The target is a DUF3256 domain-containing protein from Prevotella, and the sequence used here may represent just one of its domains. The binding site is made mostly of strands and loops, and it mixes aromatic rings, prolines and leucines with a few charged side chains.

Target sequence: MKLLFVAIMFYMGCSCVSAQSMRDIWVNMPKGLIPYLDKSLRTDLIDGVKKKPYVPVKNLLGDTTRIEKMTDNYLKVRLNNKTYLQIKKINANTIAVVKSWNYPTSDSELNIYSTDWRVQKYSKIDLTLHTERPDTMQESIYNELKSLLSPYFVVFTLLEKKNDLIVDYSFPLLGKKEYERVKPIIKTKVLHWQDNGFK

The starting design is a helical minibinder of 87 residues: SAEEHKEAVRSIFKAFDTLDALIVQALEAIEEGDTEKLKETLKSLEELKESMDELEDLREEFKKDEDAFEEIDEAIEELGALIKRYL

Backbone model:
Amino acid sequence: MKLLFVAIMFYMGCSCVSAQSMRDIWVNMPKGLIPYLDKSLRTDLIDGVKKKPYVPVKNLLGDTTRIEKMTDNYLKVRLNNKTYLQIKKINANTIAVVKSWNYPTSDSELNIYSTDWRVQKYSKIDLTLHTERPDTMQESIYNELKSLLSPYFVVFTLLEKKNDLIVDYSFPLLGKKEYERVKPIIKTKVLHWQDNGFK
Amino acid sequence: SAEEHKEAVRSIFKAFDTLDALIVQALEAIEEGDTEKLKETLKSLEELKESMDELEDLREEFKKDEDAFEEIDEAIEELGALIKRYL
């Protein structure tokens, strides 16, 4: 019995294409990545997607945490009013995880893990903000708007149906009115997962 | 100094995350009756409070747009009030 069980486990491990489900990935997130959402709460939250609408949980700090979208390979979680999380299963062994803040302004961090949450290196992403002058815009206006674009943060979006990363930008020193003025000259980036990184 | 402004705003994000972790740690220490863990947690909260004093020096640099400055100022005030509540 014990030797047969060990052989079965070894065979399954050698196959290494046995995909962990999004549920298993989420529930088995290490302690400390989200301290206020323990394994029991993570389990309750993701099992609540069997109901419509999705059932949120009250986390350990009393905030409402809710899943906004789940597929077999994609998960978006509103952690609280200030932060949210995106997880994309890139392939059988690799997940991309984006943590984003939206208060007081927007910023994002990207990390790559194995499906058992071991940190993986990935190709450095060129996050440089690029601009393009619209044909209808005078050069002097374009140069004025460019002067408003520092400092900036990046805002990452993982796509539900593609292994793409959208790179947008936020500007902590601009109000809404100034942001609308600069928006037309900002080039977003669309990066595709190739080999060991978004390119 | 655009890099200094960026780092100051990023420190606000990290301060909220640190505070959340410290509150959970304090709650665990209280439930377990672990007075050393609670003492360490309160020391960490004090250190977080001291780091916020550095943000006061940078507030003048956030006045480029009144709406953006007000949002950052409100976040700093909220963070200070929350830390004080748990000290």

Every structure and every effect on binding described here is computed, not measured.

Helix 1 of the binder runs along the site, from target Pro151, Phe153 and Leu173, past Asp107, Trp101 and Lys99, to Pro35, Tyr36 and Leu61. Helix 3 lies beside the target loop that holds Tyr103 and Pro104. Each mutant is made from, and compared with, the best design so far, called the template.

With D65L, in helix 3, predicted affinity increases sharply. Binder Asp65 only grazes target Leu173, whereas the leucine rests against target Pro104. A nonpolar side chain probably suits this proline ring better than a carboxylate, which is costly to take out of water. The binder also shifts, so the benefit may be spread across the interface. Its His5 now meets target Pro151 and Pro172, and its Val9 meets target Thr105, while binder Phe13, Lys14 and Asp17 lose their respective contacts with target Tyr103, Glu109 and Trp101. This mutant becomes the template.

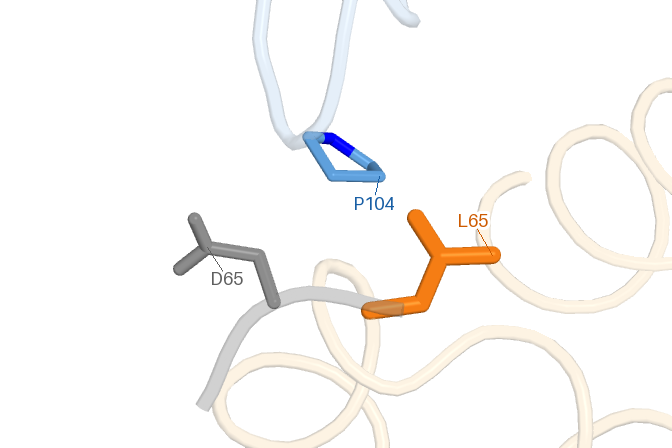
D65L beside target Pro104, with the old binder laid onto the new pose, the old side chain in gray, the new one in orange and the target in blue. Here and below, any dashes link polar atoms that lie close in one sampled model; the discussion ignores those that don't recur across predictions.

E71H, further along helix 3, makes the modelled interface deteriorate. In the template's pose, binder Glu71 forms a salt bridge with target Lys82 and both hydrogen-bonds to and lies against target Tyr103. Histidine retains only the hydrogen bond. Being mostly neutral, it is a poor partner for lysine, and the missing charge pair is a likely part of the cost. Glu71 stays.

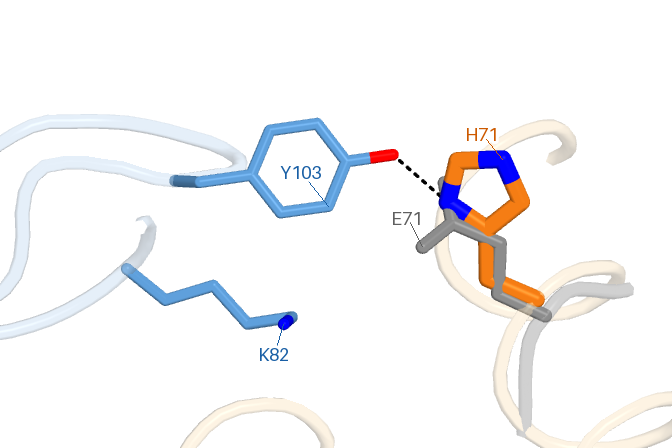
E71H with target Lys82 and Tyr103.

Predicted affinity decreases with D17W, in the middle of helix 1. Binder Asp17 makes a salt bridge with target Lys99. Tryptophan still touches that lysine and also reaches target Ile34 and Pro35, but it offers no opposing charge. The added packing apparently falls short of replacing the salt bridge, and the substitution is dropped.

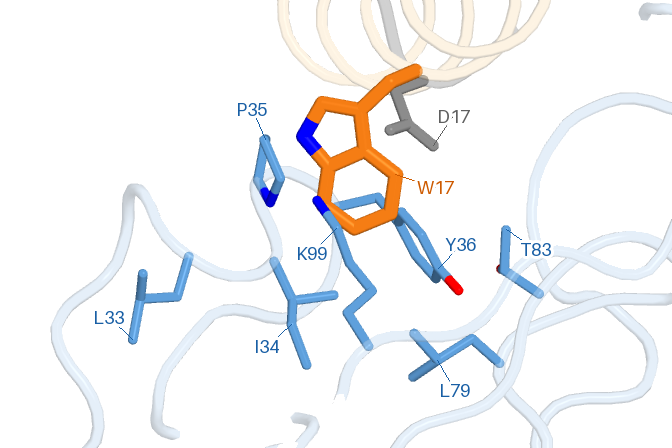
D17W among target residues including Ile34, Pro35, Tyr36 and Lys99.

A2F changes the beginning of helix 1, and the modelled interface deteriorates. Binder Ala2 sits against target Pro151. Phenylalanine keeps that contact and extends to target Tyr152, while binder Lys64 picks up target Leu173. These gains do not explain the result, although a large ring at the end of a helix may remain partly exposed to water. The template keeps Ala2.

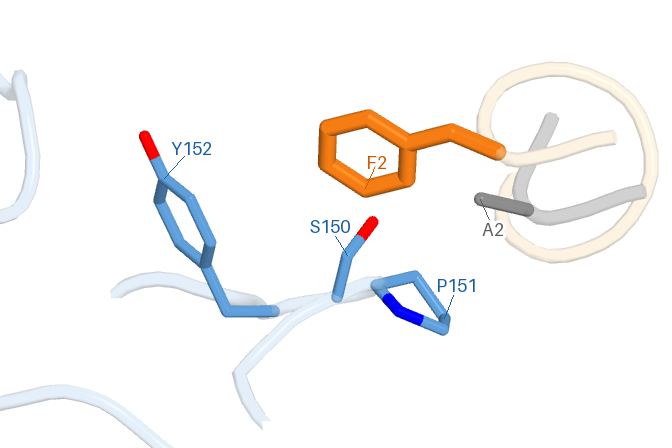
A2F next to target Ser150, Pro151 and Tyr152.

V24M, toward the other end of helix 1, leaves predicted affinity essentially unchanged. Methionine leans on target Tyr36 just as valine does, which suggests that either nonpolar side chain can serve this ring. Binder Leu27 gains a contact with target Tyr54, and binder Glu78 with target Val57, but neither brings a clear benefit. Val24 is retained.

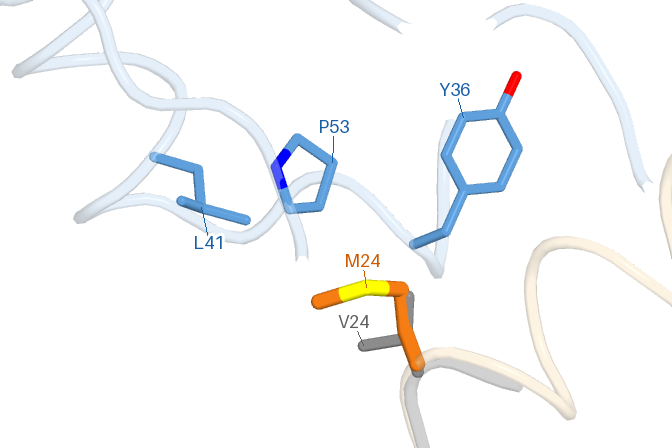
V24M with target Tyr36, Leu41 and Pro53.

For D17E, the modelled interface holds about steady. Glutamate is longer than aspartate by a methylene group and preserves the salt bridge to target Lys99. Elsewhere, binder Leu82 comes into contact with target Val57. The flexible target lysine can presumably accommodate either reach, so charge seems to matter more here than exact length. The template continues with Asp17.

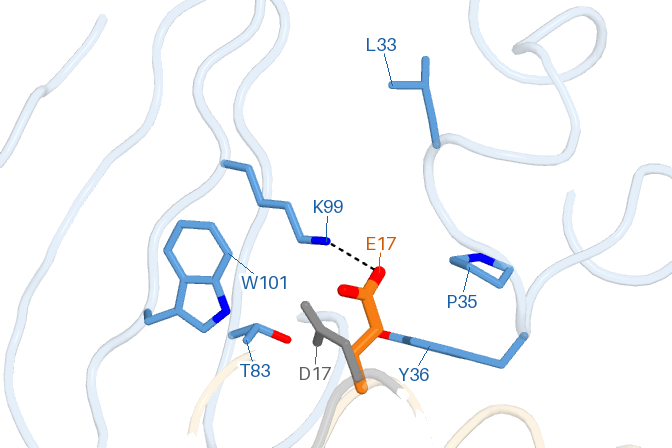
D17E and its target surroundings, including Pro35, Tyr36, Lys99 and Trp101.

The A2W mutant shows a decrease in predicted affinity. Where alanine touches only target Pro151, tryptophan also packs against target Ser150 and hydrogen-bonds to it. As with phenylalanine, the contacts give no reason for the decline. Both aromatic substitutions touch more of the target and fare worse, which points to a preference for a small residue at this position. Ala2 remains.

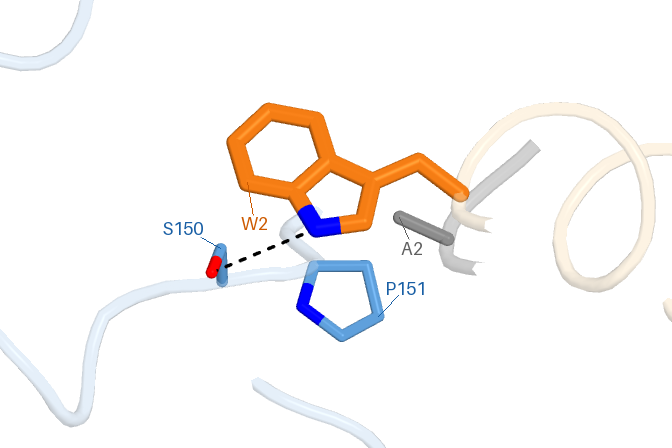
A2W beside target Ser150 and Pro151.

When A68R is introduced into helix 3, the modelled interface deteriorates severely. Binder Ala68 nestles against target Tyr103 and Pro104, while arginine touches only the tyrosine. The binder moves, separating its His5 from target Pro151 and Pro172 and its Val9 from target Thr105. In exchange, Val9 finds target Pro172, and binder Lys14 meets target Trp101 and forms a salt bridge with target Glu109. A plausible reading is that the long, charged side chain cannot fit where the methyl group sits, and so undoes contacts that arrived with D65L. The substitution is discarded.

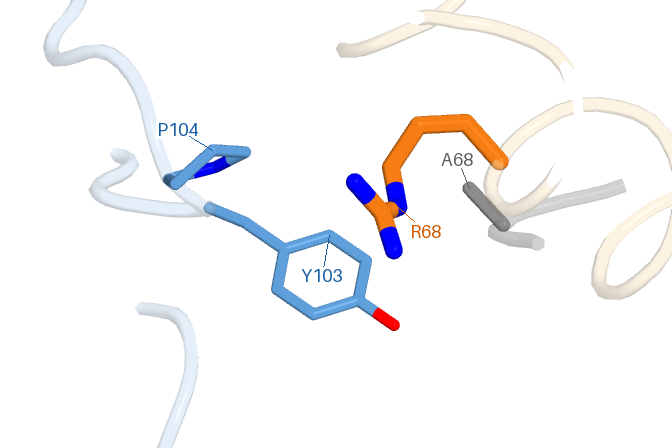
A68R at the target loop bearing Tyr103 and Pro104.

V24D decreases predicted affinity. Binder Val24 packs against target Tyr36, but aspartate hardly reaches the ring. A new contact between binder Phe13 and target Tyr103 and a hydrogen bond from binder Asp17 to target Trp101 do not make up the difference. Since methionine is tolerated here and aspartate is less so, the position appears to need nonpolar surface facing the tyrosine. Valine is kept.

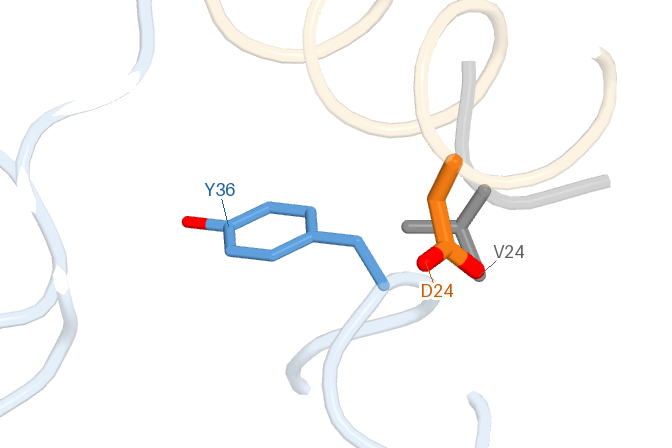
V24D next to target Tyr36.

With D17G, predicted affinity decreases steeply. Glycine gives up the salt bridge to target Lys99 and makes no consistent contact with the target. The pose changes as well: binder His5 leaves target Pro151 and Pro172, and binder Phe62 settles against target Leu173. Losing the charge is a likely cause, and the backbone flexibility of glycine may add to the damage by loosening helix 1. The template is unchanged.

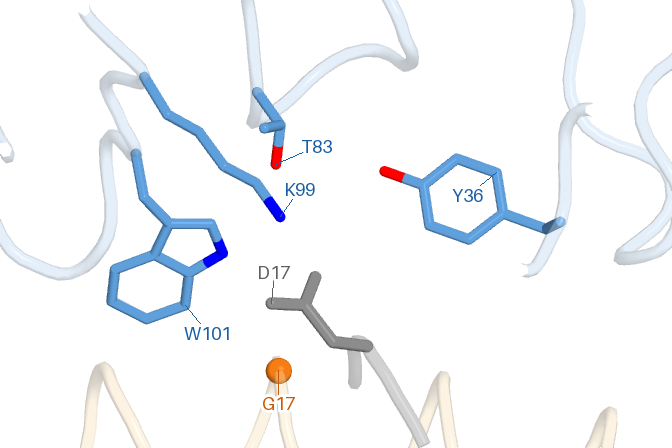
D17G with target Tyr36, Thr83, Lys99 and Trp101.

D17N brings a large deterioration of the modelled interface. Asparagine is close to aspartate in size and shape and still reaches target Lys99, but through a neutral hydrogen bond in place of the salt bridge. Because so little else differs, this is strong evidence that the negative charge itself matters. A substitution that looks conservative by shape can still remove the property that an interface relies on. Asp17 stays.

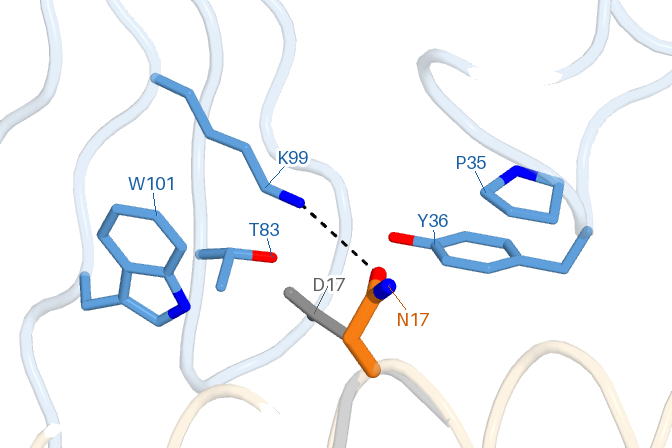
D17N near target Pro35, Tyr36, Thr83, Lys99 and Trp101.

In the D17L mutant, predicted affinity decreases. Leucine trades the salt bridge with target Lys99 for packing against target Pro35 and Tyr36. Like tryptophan, it costs less than glycine or asparagine, possibly because nonpolar contact around target Pro35 repays part of the loss. Of these replacements, only glutamate keeps the charge, and only glutamate matches the template. Leucine is not adopted.

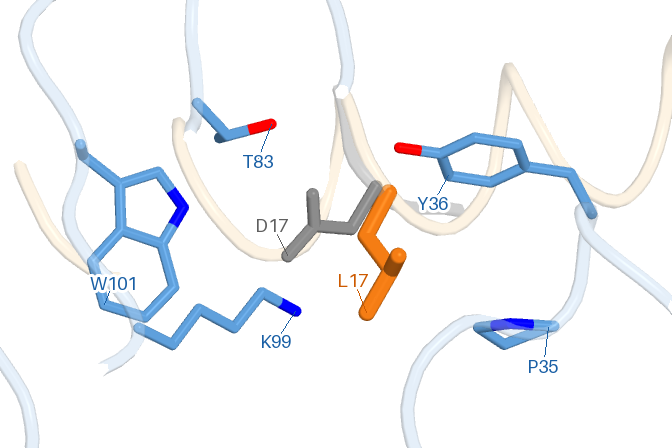
D17L among target Pro35, Tyr36, Thr83, Lys99 and Trp101.

I23K changes helix 1, and the modelled interface improves. In the template, binder Ile23 merely brushes target Val57. Lysine lies against target Leu61, and the neighbouring binder Val24 gains a contact with target Pro35. No salt bridge appears, so the benefit may come from the hydrocarbon stem of lysine covering the leucine while its charged tip stays in water, an arrangement well suited to the rim of an interface. The new template carries D65L+I23K.

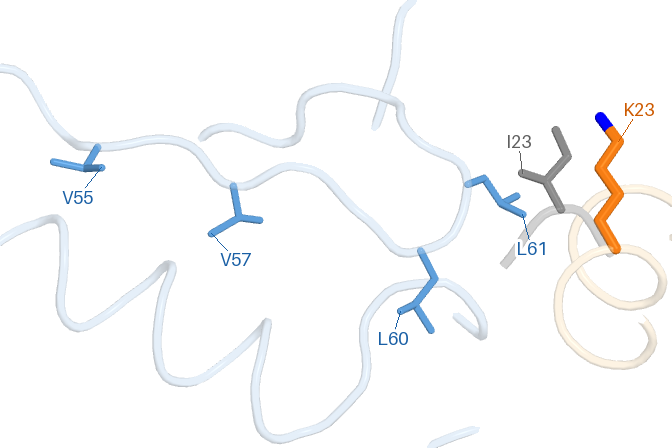
I23K with target Val55, Val57, Leu60 and Leu61.

A68R, made on this template, decreases predicted affinity greatly. Here binder Ala68 packs against target Tyr103 and Pro104 and also has a backbone hydrogen bond to the tyrosine. Arginine keeps only the packing with Tyr103. Binder Ala2 and His5 both lose target Pro151, and His5 also loses target Pro172. New contacts from binder Phe13 to target Phe153, and from binder Lys14 to target Trp101 and Glu109, do not compensate. The same result in two backgrounds supports the idea that there is too little room for arginine, and Ala68 is retained.

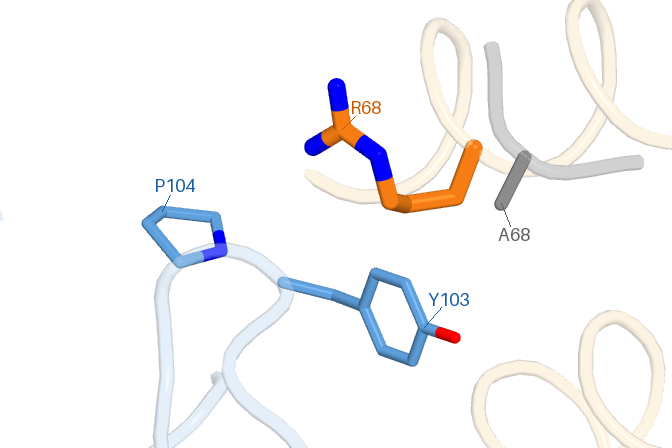
A68R alongside target Tyr103 and Pro104.

R10K, in helix 1, has little effect on predicted affinity. Binder Arg10 forms a salt bridge with target Asp107 and rests against target Phe153. Lysine preserves the salt bridge but loses the ring contact. The positive charge therefore seems the more important feature, although no neutral residue is tested here to confirm it. Arg10 remains in the template.

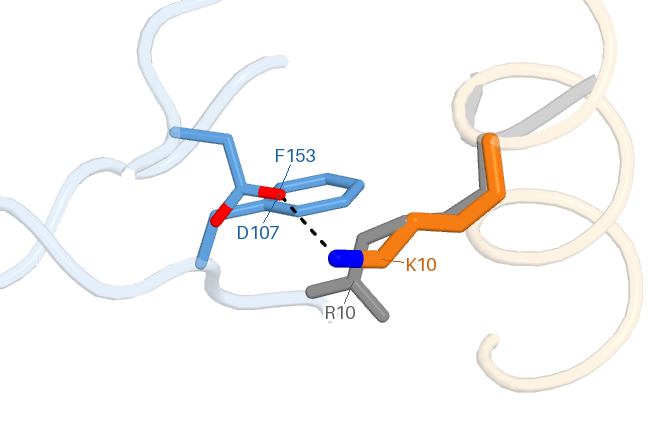
R10K with target Asp107 and Phe153.

With D20F, also in helix 1, the modelled interface is about as good as before. Aspartate and phenylalanine both contact target Tyr36 and Leu61, and binder Glu71 loses its packing against target Tyr103 in the mutant. An aromatic ring might be expected to suit these nonpolar neighbours, but any local gain is either small or offset elsewhere. Asp20 is kept.

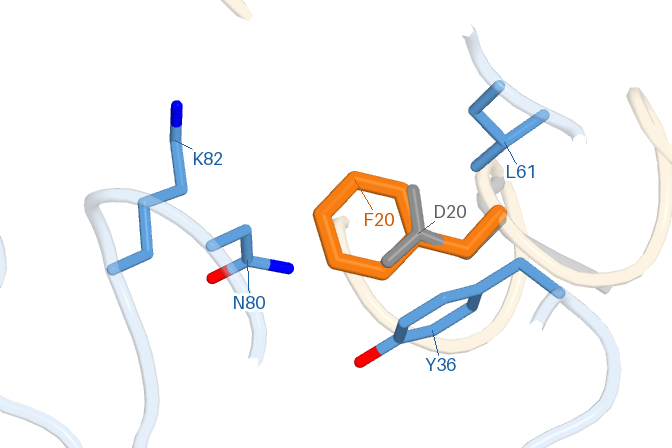
D20F near target Tyr36, Leu61, Asn80 and Lys82.

The best design overall is D65L+I23K. Its predicted affinity is far higher than that of the starting design, and its interface is modelled with confidence.

Final sequence: SAEEHKEAVRSIFKAFDTLDALKVQALEAIEEGDTEKLKETLKSLEELKESMDELEDLREEFKKLEDAFEEIDEAIEELGALIKRYL

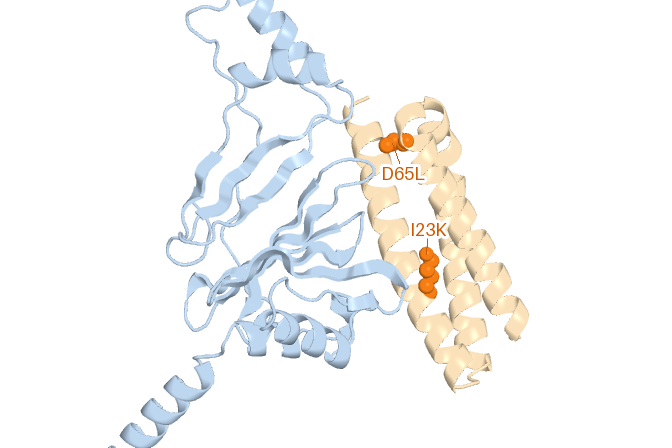
The whole final complex, with the target in pale blue, the binder in pale orange and the side chains changed by D65L+I23K as orange spheres.

The predictions favor a binder that lays one helix along the site and holds another close against the target's Tyr103 and Pro104. On helix 3, this calls for a nonpolar residue such as leucine at position 65, which gives the largest predicted gain, a small alanine at 68, and glutamate at 71 to pair with target Lys82. On helix 1, the clearest preference is for a negative charge at position 17, either aspartate or glutamate, opposite target Lys99. Arginine or lysine at 10 serves target Asp107, valine or methionine at 24 covers target Tyr36, and lysine is preferred to isoleucine at 23, beside target Leu61. Position 20 accepts either aspartate or phenylalanine. Binder His5, Lys6, Val9, Ile12, Phe13 and Phe16 supply much of the remaining modelled packing, though no substitution tests them.

The predictions disfavor removing the charge at binder position 17, especially with glycine or asparagine, and placing arginine at 68. Aromatic rings at 2, aspartate at 24 and histidine at 71 carry smaller but clear penalties. Extra contacts alone are a poor guide on this target, where the favored designs keep their charge pairs and match each side chain to the space available.